Minibinder against a bacterial PBP domain-containing protein: interface notes

The surface covered by this 80-residue minibinder is a mostly nonpolar patch on a bacterial PBP domain-containing protein. Helices and loops supply most of it: tyrosines, alanines, prolines and leucines, with a few charged residues among them and some backbone groups open to hydrogen bonding. The structures are computed models, and every effect on binding described here is likewise a calculated interface score, not a laboratory measurement.

Target sequence: MKKLAFAATLIFSMMGAQNAMANGAISVLGDPCTAPLAQKLGEAFTKKTGKNVKVEAEACAAGIYKASQGDVNVGVSTHEVVLSYLPEGTVNTVIAKAPTVVLVNKNNPINDLKLQQLKDILAGKIKNWKEVGGKDLEIKNVLLQPCTTTIFSKSAAPFGKDIKRLVPDKPMNPVAGTNKMVESDEGAMGLQIYGYESADVKVLTVDDLLPDEKTFPAKYKFYQDYNVVTRTNADSDTKAFVDFAVSPEGQEIVASMKHIRIKK

Starting binder sequence: MDLYFLTEEELEKYAEKFKKALEKAKKGDRKGITEALMLFNAFEEALYMVDPDSEKGKLIRKIYEEQKKLLDEYFKKNRK

Folding the sequences together gives this model.
């Protein structure tokens, strides 16, 4: 008698590519300054869990207000979160510190500013690069990112009424636009989120410091909270995404973006 | 919302939308205050994107300062 051999072959050995458009995606709303980190966290979360994350960008505080109302699952922002202005059940989780750096044109010979020199430039007391050892060139301030710019006005003198500004003559993305404006003018000085500068501009030190975990917070002081806003009644996928952002893996992504980790 | 690209007439329409949203908030519509805060932030961004000495820049600053005053008054009253 011949034995019948049944070979059971498992046919389902392949996982399809993750689909970011899948039903039930976690909606994340940020702005040009916060969307890049949110995107990297979302991609890693999708890779780990199979749950899709869709990141969109609007004005720098829009995520706070829409998430607090439940119009999106997650809001991300470096804008101040004032819980007393928001509906009950609004939750804020700080997942990183976002440092601000000073940019100059690559042809500007200045590499460092003393903190007082920076304050005097922004107050309009210093108007020419020669006053700080540079070229005889007018200083032109690129201040396109109000949430990023606000940290300097709180930490330095208020911006002077007569500071020279360099503004775009066409619509520009505020992050990319800051880089382009600084690249275009030898006298430009810009404020940018650290790590978002292009290769075509130069990052200054302040008092010979750059922001990192060694200089934070005692030595380099120009940073904002990276806020993640949700509802207390958020679904389990949304809560898991926030938990991922503060997890060791999420915090390595934070560090990879030159943001300061809140946990190591 | 990129208000800095708009004409002065269009900016005035968004300023009126802010006032209507705040009036809804005063009547207890919680979505009204959210809309007002979003418009306030959009004008704040526009303020930084335009030449402050231009006619548009002056208009945006005027609108922004009025909105800030109205929001400060709203939150002061509604905390009591």
């Amino acid at each position: 008698m011949k034995k019948l051999a049944f070979a059971a072959t498992l046919i389902f050995s392949m996982m399809g590519a993750q689909n970011a458009m899948a039903n039930g995606a976690i909606s994340v709303l940020g702005d040009p300054c916060t969307a890049p980190l949110a995107q990297k966290l979302g991609e890693a979360f999708t890779k780990k869990t199979g749950k899709n994350v869709k990141v969109e960008a609007e004005a720098c505080a829009a995520g706070i207000y829409k998430a607090s109302q439940g119009d999106v699952n997650v809001g991300v922002s470096t804008h101040e979160v004032v819980l007393s202005y928001l509906p009950e059940g609004t939750v804020n989780t700080v997942i990183a510190k976002a440092p601000t750096v000073v940019l100059v044109n690559k042809n500007n010979p200045i590499n460092d500013l003393k903190l007082q020199q920076l304050k005097d430039i922004l107050a309009g007391k210093i108007k020419n690069w020669k006053e700080v050892g540079g070229k005889d060139l007018e200083i032109k301030n690129v201040l396109l990112q109000p949430c990023t710019t606000t940290i300097f006005s709180k930490s330095a003198a208020p911006f002077g009424k007569d500071i020279k500004r360099l503004v775009p003559d066409k619509p520009m993305n505020p992050v990319a636009g800051t880089n382009k404006m600084v690249e275009s003018d030898e006298g430009a000085m810009g404020l940018q989120i650290y790590g978002y500068e292009s290769a075509d501009v130069k990052v200054l030190t302040v008092d010979d410091l750059l922001p990192d975990e060694k200089t934070f917070p005692a030595k380099y002081k120009f940073y904002q909270d990276y806020n993640v806003v949700t509802r207390t009644n958020a679904d389990s996928d949304t809560k898991a995404f926030v938990d991922f952002a503060v997890s060791p893996e999420g915090q390595e992504i934070v560090a990879s973006m030159k943001h300061i980790r809140i946990k190591k | 919302m990129d208000l800095y690209f708009l004409t002065e007439e269009e900016l005035e329409k968004y300023a009126e939308k802010f006032k209507k949203a705040l009036e809804k908030a005063k009547k207890g519509d919680r979505k009204g205050i959210t809309e007002a805060l979003m418009l306030f932030n959009a004008f704040e961004e526009a303020l930084y994107m335009v030449d402050p000495d231009s006619e548009k820049g002056k208009l945006i600053r005027k609108i922004y300062e009025e909105q800030k005053k109205l929001l400060d008054e709203y939150f002061k009253k509604n905390r009591k």

In the starting model, the binder's second helix did most of the work. Its Leu37 and Met38 lay against target Tyr65, Asn41 hydrogen-bonded to the backbone of target Cys60 and Ala61, and Tyr48 sat among target Leu143, Pro146 and Thr149. Binder Tyr4 and Phe5 met target Pro171, and Phe75, on the third helix, met target Tyr85. This design was the first incumbent.

1. Variant p.Asp51His changed a binder loop residue, and predicted affinity held level, so the incumbent stayed. Asp51 had only grazed target Val167, whereas His51 rested on target Lys161. Elsewhere, binder Asn41 lost its hydrogen bond to the backbone of Cys60. The new contact probably added little, since it brought a positively charged side chain no opposite charge.

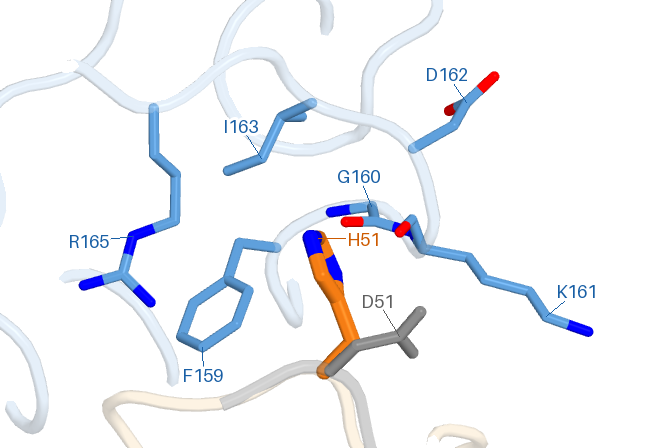
Close-up of p.Asp51His near target Phe159, Lys161 and Arg165, with the old side chain gray, the new one orange, target residues blue and the old binder laid onto the new pose. Dashes in these pictures mark polar contacts in a single prediction; the text goes by what most predictions agree on, which may be fewer bonds.

2. Variant p.Glu44Leu/Arg79Gln paired a mutation on the second helix with one near the binder's C-terminus. The modelled interaction was unchanged in strength, and the incumbent was kept. Glu44 had packed against target Pro146; Leu44 made no lasting contact, and position 79 had none before or after. The pose shifted, and Asn41 exchanged its backbone hydrogen bonds for one to target Tyr65. The contact from Glu44 was perhaps worth little.

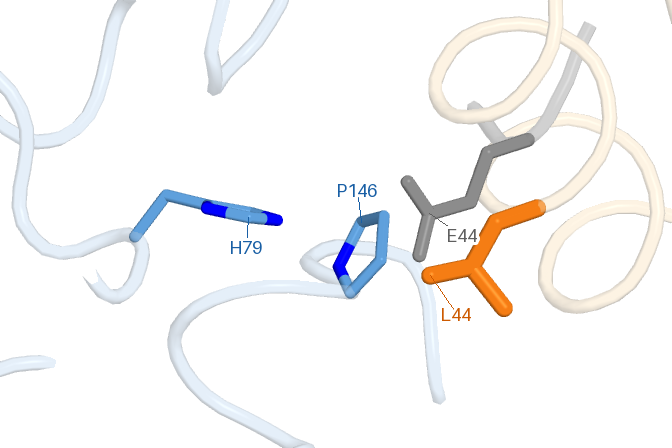
Close-up of p.Glu44Leu beside target His79 and Pro146.

3. Variant p.Glu44Thr/Phe75Ile left predicted affinity where it was, and neither mutation was carried forward. Thr44 lost the contact with target Pro146, while Ile75 still packed against target Tyr85, as Phe75 had. Asn41 gave up both backbone hydrogen bonds, and binder Glu45 came away from target Ala59. Ile is also hydrophobic, which may be why it could stand in for Phe.

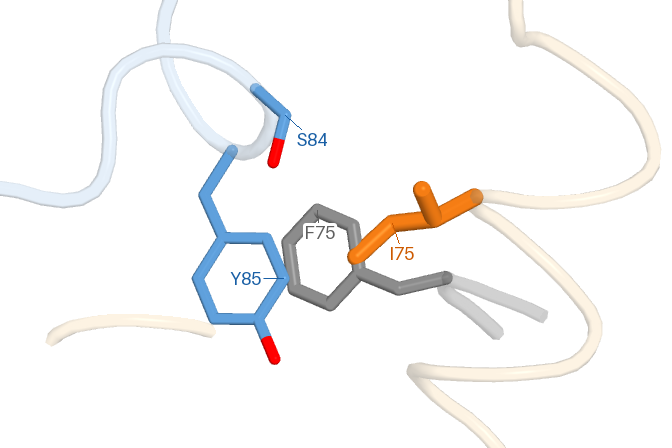
Close-up of p.Phe75Ile beside target Ser84 and Tyr85.

4. Variant p.Arg30Phe, on the second helix, made no real difference to the modelled interaction, so the incumbent remained. The side chain of Arg30 had hydrogen-bonded to the backbone of target Leu86; Phe30 lay on target Pro87 instead. Asn41 also lost its bond to Cys60. A polar contact was traded for a nonpolar one, plausibly at similar value.

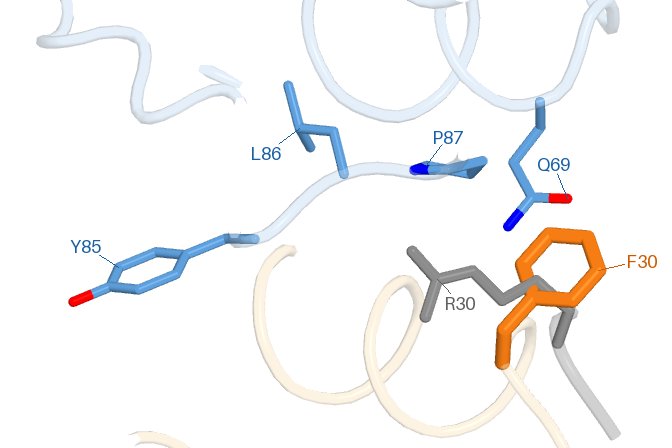
Close-up of p.Arg30Phe near target Gln69, Tyr85, Leu86 and Pro87.

5. Variant p.Thr34Val/Met38Trp altered two neighbors on the second helix, with predicted affinity steady and the incumbent retained. Val34 kept its packing on target Tyr65 and Gln69 but lost Thr34's hydrogen bond to Gln69. Met38 had packed on Tyr65 and Lys66, while Trp38 merely skimmed target Ala62 and Tyr65. Asn41 again swapped its backbone bonds for one to Tyr65. Trp's larger ring evidently found no better fit here, though the paired change blurs the reading.

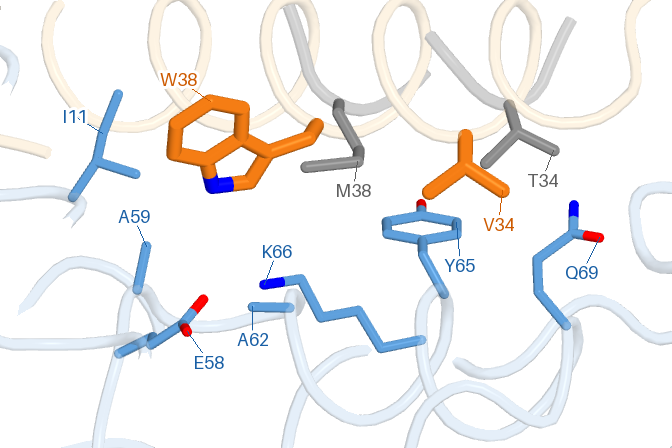
Close-up of p.Thr34Val/Met38Trp near target Glu58, Ala62, Tyr65, Lys66 and Gln69.

6. Variant p.Tyr48Glu/Phe75Leu was level with the incumbent in predicted affinity and did not replace it. Tyr48 had packed on target Leu143, Pro146 and Thr149, with a hydrogen bond from its backbone to Arg165. Glu48 lost that packing and only brushed target Ser153, Phe159 and Arg165. Leu75 stayed against target Tyr85. Opposite charges on Glu48 and Arg165 may have offset part of the loss.

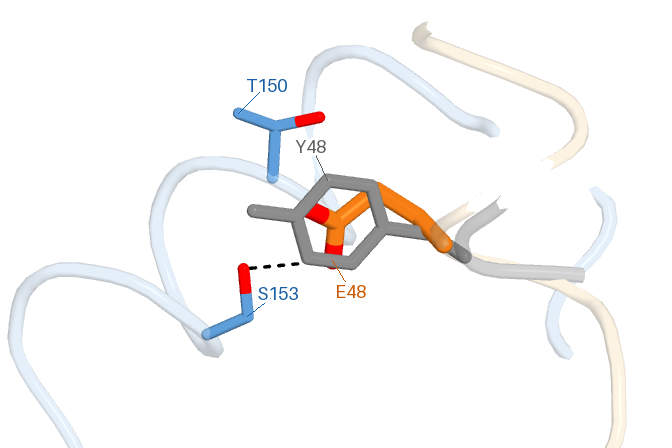
Close-up of p.Tyr48Glu near target Thr150 and Ser153, with the old binder laid onto the new pose.

7. Variant p.Glu44Ser, a single mutation on the second helix, brought no change in the modelled interaction, and the incumbent stood. Ser44 did not reach target Pro146. Asn41 lost both backbone bonds and Thr34 its packing on Gln69, while Leu37 gained contact with target Tyr85. With nothing else mutated, this supports the view that Glu44's contact mattered little.

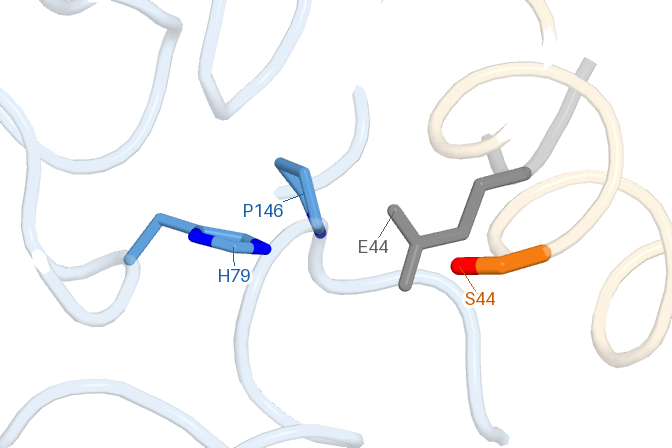
Close-up of p.Glu44Ser beside target His79 and Pro146.

8. Variant p.Leu37Asn/Met38Asp put two polar residues in the middle of the second helix; the modelled interaction got weaker, and the incumbent was kept. Leu37 and Met38 had both packed on target Tyr65. The model no longer placed the binder reliably, so the new contacts cannot be read. Polar side chains probably suit this nonpolar contact poorly, but the two effects cannot be separated.

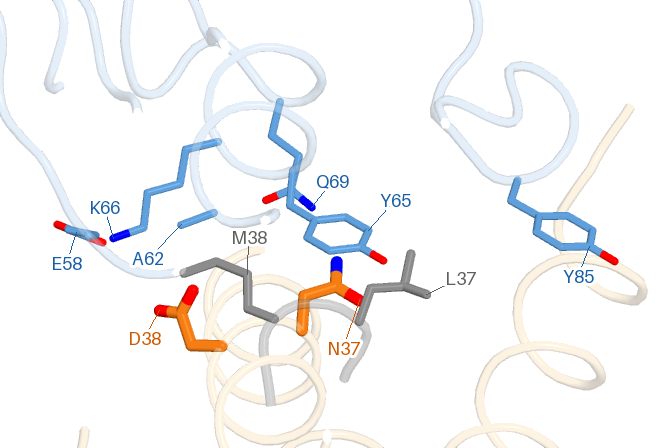
Close-up of p.Leu37Asn/Met38Asp near target Glu58, Ala62, Tyr65, Lys66 and Tyr85.

9. Variant p.Leu37Lys tested position 37 alone. Predicted affinity fell, and the mutation was dropped. Leu37's packing on target Tyr65 was replaced by an uncertain placement with no dependable contacts. A charged side chain likely pays a cost for being buried where Leu had sat.

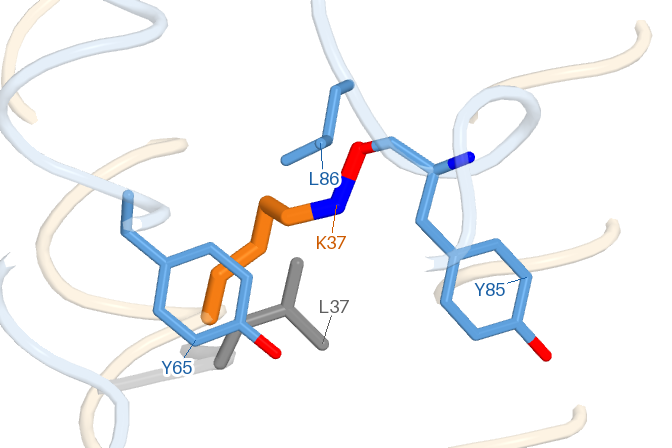
Close-up of p.Leu37Lys near target Tyr65, Tyr85 and Leu86.

10. Variant p.Met38Tyr changed one residue on the second helix, and the modelled interaction got stronger, making it the new incumbent. Met38 had packed on target Tyr65 and Lys66. Tyr38 packed on target Ala62 and Lys66 and added a hydrogen bond to target Glu58. Tyr combines an aromatic ring with a polar hydroxyl, which probably suits a spot offering both kinds of partner.

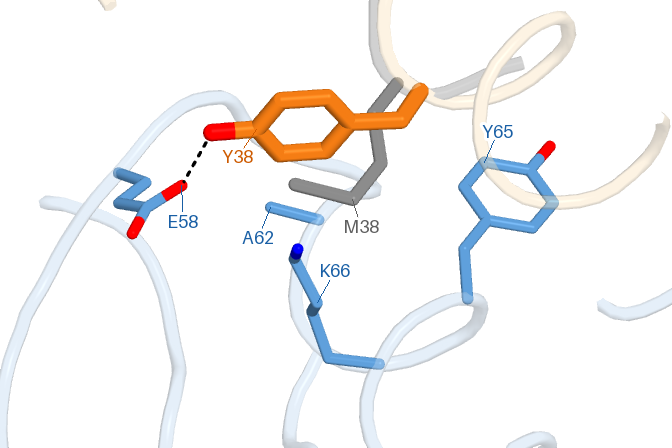
Close-up of p.Met38Tyr near target Glu58, Ala62, Tyr65 and Lys66.

11. Variant p.Phe5Lys/Asn41Phe, built on the Tyr38 design, had lower predicted affinity, and the incumbent stayed. Lys5 lost the contact of Phe5 with target Pro171. Asn41 had bonded to the backbone of Cys60 and Ala61; Phe41 instead packed on target His79. The pose shifted, and Tyr38 lost its bond to Glu58. Phe's side chain cannot hydrogen-bond as Asn's does, but either mutation could be responsible.

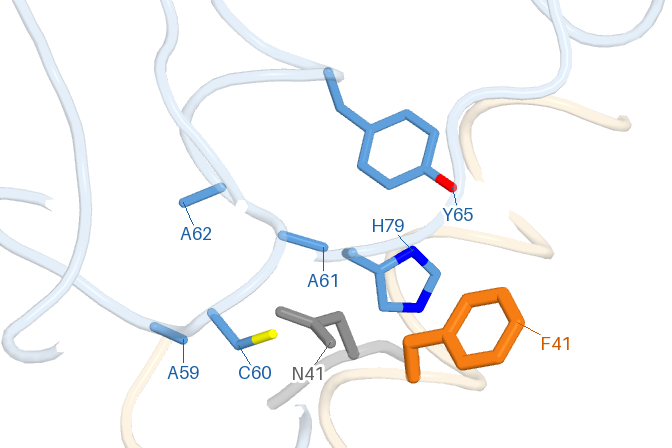
Close-up of p.Asn41Phe near target Cys60, Ala61, Tyr65 and His79.

12. Variant p.Asn41Ile/Met49Ile also weakened the modelled interaction and was not carried forward. Ile41 packed on target Ala61, Tyr65 and His79 but lost Asn41's hydrogen bonds, while Ile49 kept Met49's contacts with target Leu144 and Pro168. Tyr38 lost its bond to Glu58 and its packing on Lys66. Added nonpolar contact at position 41 apparently did not repay the lost polar ones, although the mutations came together.

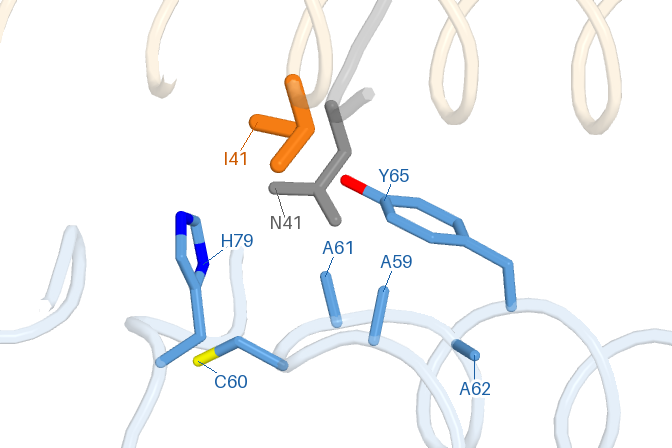
Close-up of p.Asn41Ile near target Cys60, Ala61, Tyr65 and His79.

13. Variant p.Tyr48Phe removed a single hydroxyl from the second helix. Predicted affinity fell, leaving the incumbent in place. Phe48 still packed on target Pro146 and Thr149, and it gained contact with Phe159 and a backbone hydrogen bond to Arg165. Binder Met49 lost its contact with target Pro168. These contacts do not clearly explain the drop.

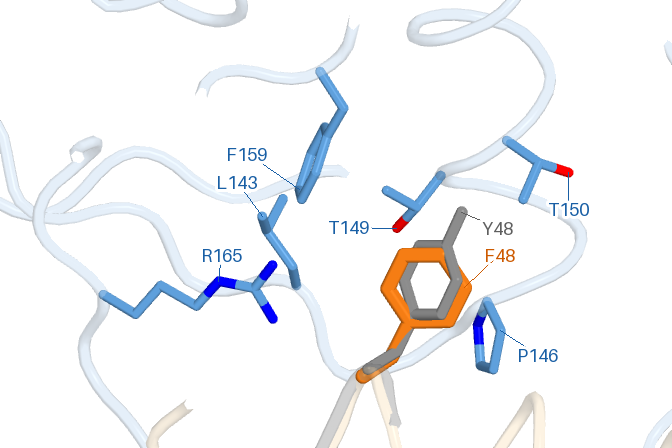
Close-up of p.Tyr48Phe near target Leu143, Pro146, Thr149, Phe159 and Arg165.

14. Variant p.Leu37Glu/Asp53Ser greatly weakened the modelled interaction, and the incumbent was retained. Leu37 had packed on target Tyr65, while Asp53, in a loop, had only grazed target Lys161. Neither new residue could be placed with confidence. Charge at position 37 is the likelier problem, given the result for Lys37, but this pair does not prove it.

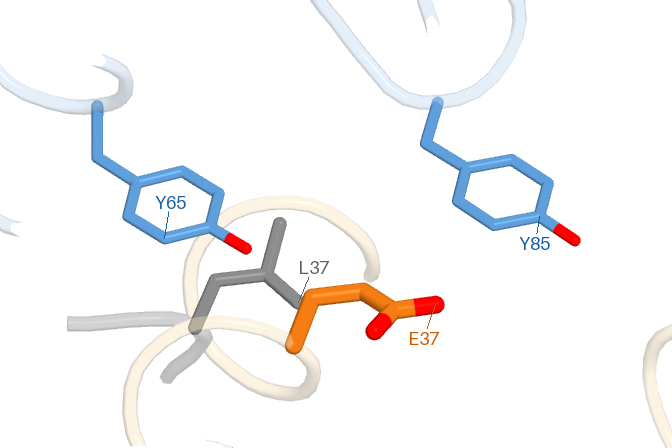
Close-up of p.Leu37Glu near target Tyr65 and Tyr85.

15. Variant p.Glu44Met/Tyr48Lys caused a large fall in predicted affinity, so both mutations were abandoned. Glu44 had made only slight contact with target His79 and Pro146, whereas Tyr48 had packed firmly on Pro146 and Thr149. The model gave no trustworthy position for either replacement. Lys48 would bring positive charge to a largely nonpolar area that also holds Arg165, a plausible but unisolated cause.

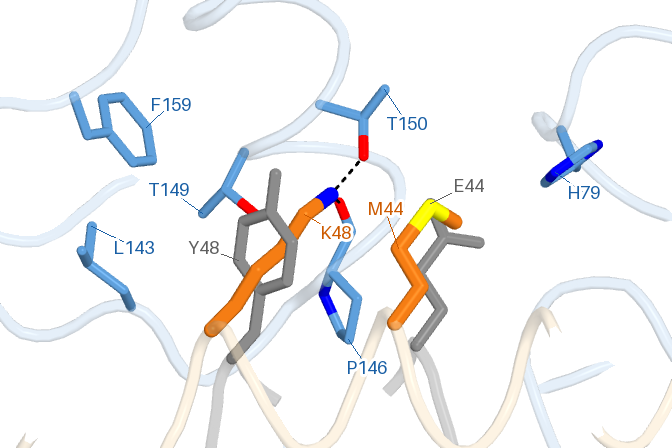
Close-up of p.Glu44Met/Tyr48Lys near target His79, Leu143, Pro146, Thr149 and Phe159.

16. Variant p.Asp51His returned to the loop mutation, now beside Tyr38, and predicted affinity rose; it became the incumbent. Asp51 had just touched target Val167. His51 packed on Val167, and its side chain hydrogen-bonded to the backbone of Pro168. Arg30 regained its bond to the backbone of Leu86, though Thr34 lost its bond to Gln69. His can both pack and hydrogen-bond, which may have helped in this pose, unlike the earlier one against Lys161.

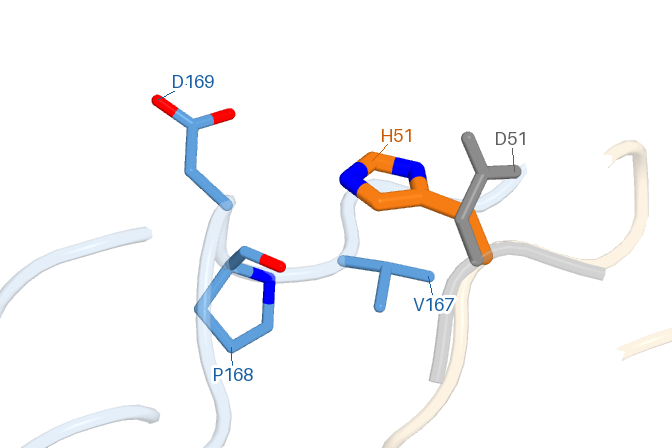
Close-up of p.Asp51His near target Val167, Pro168 and Asp169, with the old binder laid onto the new pose.

17. Variant p.Asp2Lys/Tyr48Phe joined an N-terminal loop mutation to one on the second helix. The modelled interaction got stronger, and this design became the incumbent. Lys2 only grazed target Ala57, where Asp2 had made no steady contact. Phe48 kept all of Tyr48's packing, from Leu143 to Phe159, and the backbone bond to Arg165. Arg30 lost its packing on Leu86. The contacts do not account for the gain, nor show which mutation brought it.

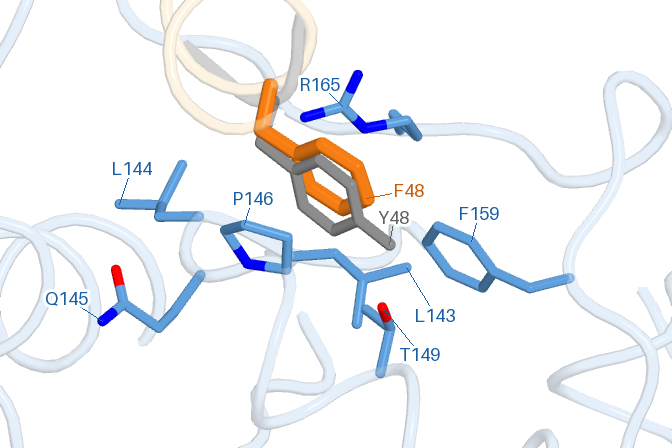
Close-up of p.Tyr48Phe near target Leu143, Pro146, Thr149, Phe159 and Arg165.

That last variant is the best design overall. It carries p.Asp2Lys/Met38Tyr/Tyr48Phe/Asp51His, and its predicted affinity is far above the starting design's.

Final binder sequence: MKLYFLTEEELEKYAEKFKKALEKAKKGDRKGITEALYLFNAFEEALFMVHPDSEKGKLIRKIYEEQKKLLDEYFKKNRK

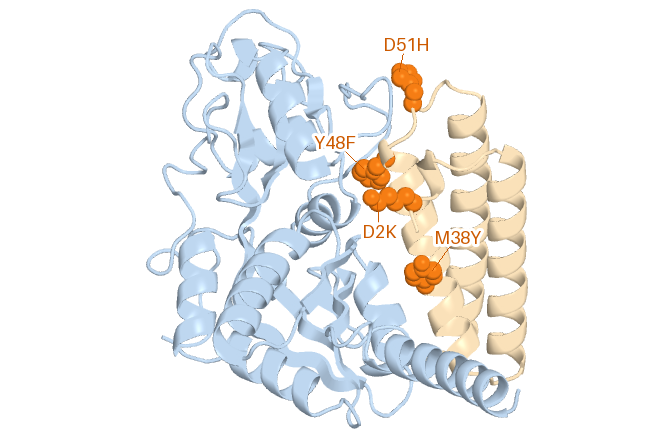
The whole final complex, with the target pale blue, the binder pale orange and the side chains that differ from the start shown as orange spheres.

What this target wants from a binder

The predictions favor a nonpolar second helix with a few well-placed polar groups. Position 37 should stay hydrophobic against target Tyr65 and Tyr85: Lys alone lowered predicted affinity, and Asn and Glu did so in pairs. Position 38 favors Tyr, which reaches Glu58 while packing on Ala62, Tyr65 and Lys66; Trp brought no gain, and Asp came with a loss.

Position 41 is best left as Asn, facing the backbone of Cys60 and Ala61. Phe and Ile accompanied losses, always with a second mutation, yet several variants lost Asn41's backbone bonds without a predicted penalty. Position 48 suits an aromatic residue among Leu143, Pro146, Thr149 and Phe159, but the choice between Tyr and Phe is unsettled: Phe was worse alone and better alongside Lys2. Lys48 is best avoided, though it was tried only with Met44, and Glu48 was neutral in its pair.

His at position 51 helped only once Tyr38 was present. Positions 30, 44 and 75 look more forgiving: Phe30 and Ser44 were neutral alone, as were Ile75 and Leu75 in pairs, the latter two still resting on Tyr85. Tyr4 and Phe5 supply nonpolar contact with Pro171, and Lys5 lost it in a weaker pair. Above all, the predictions advise against placing charge at position 37.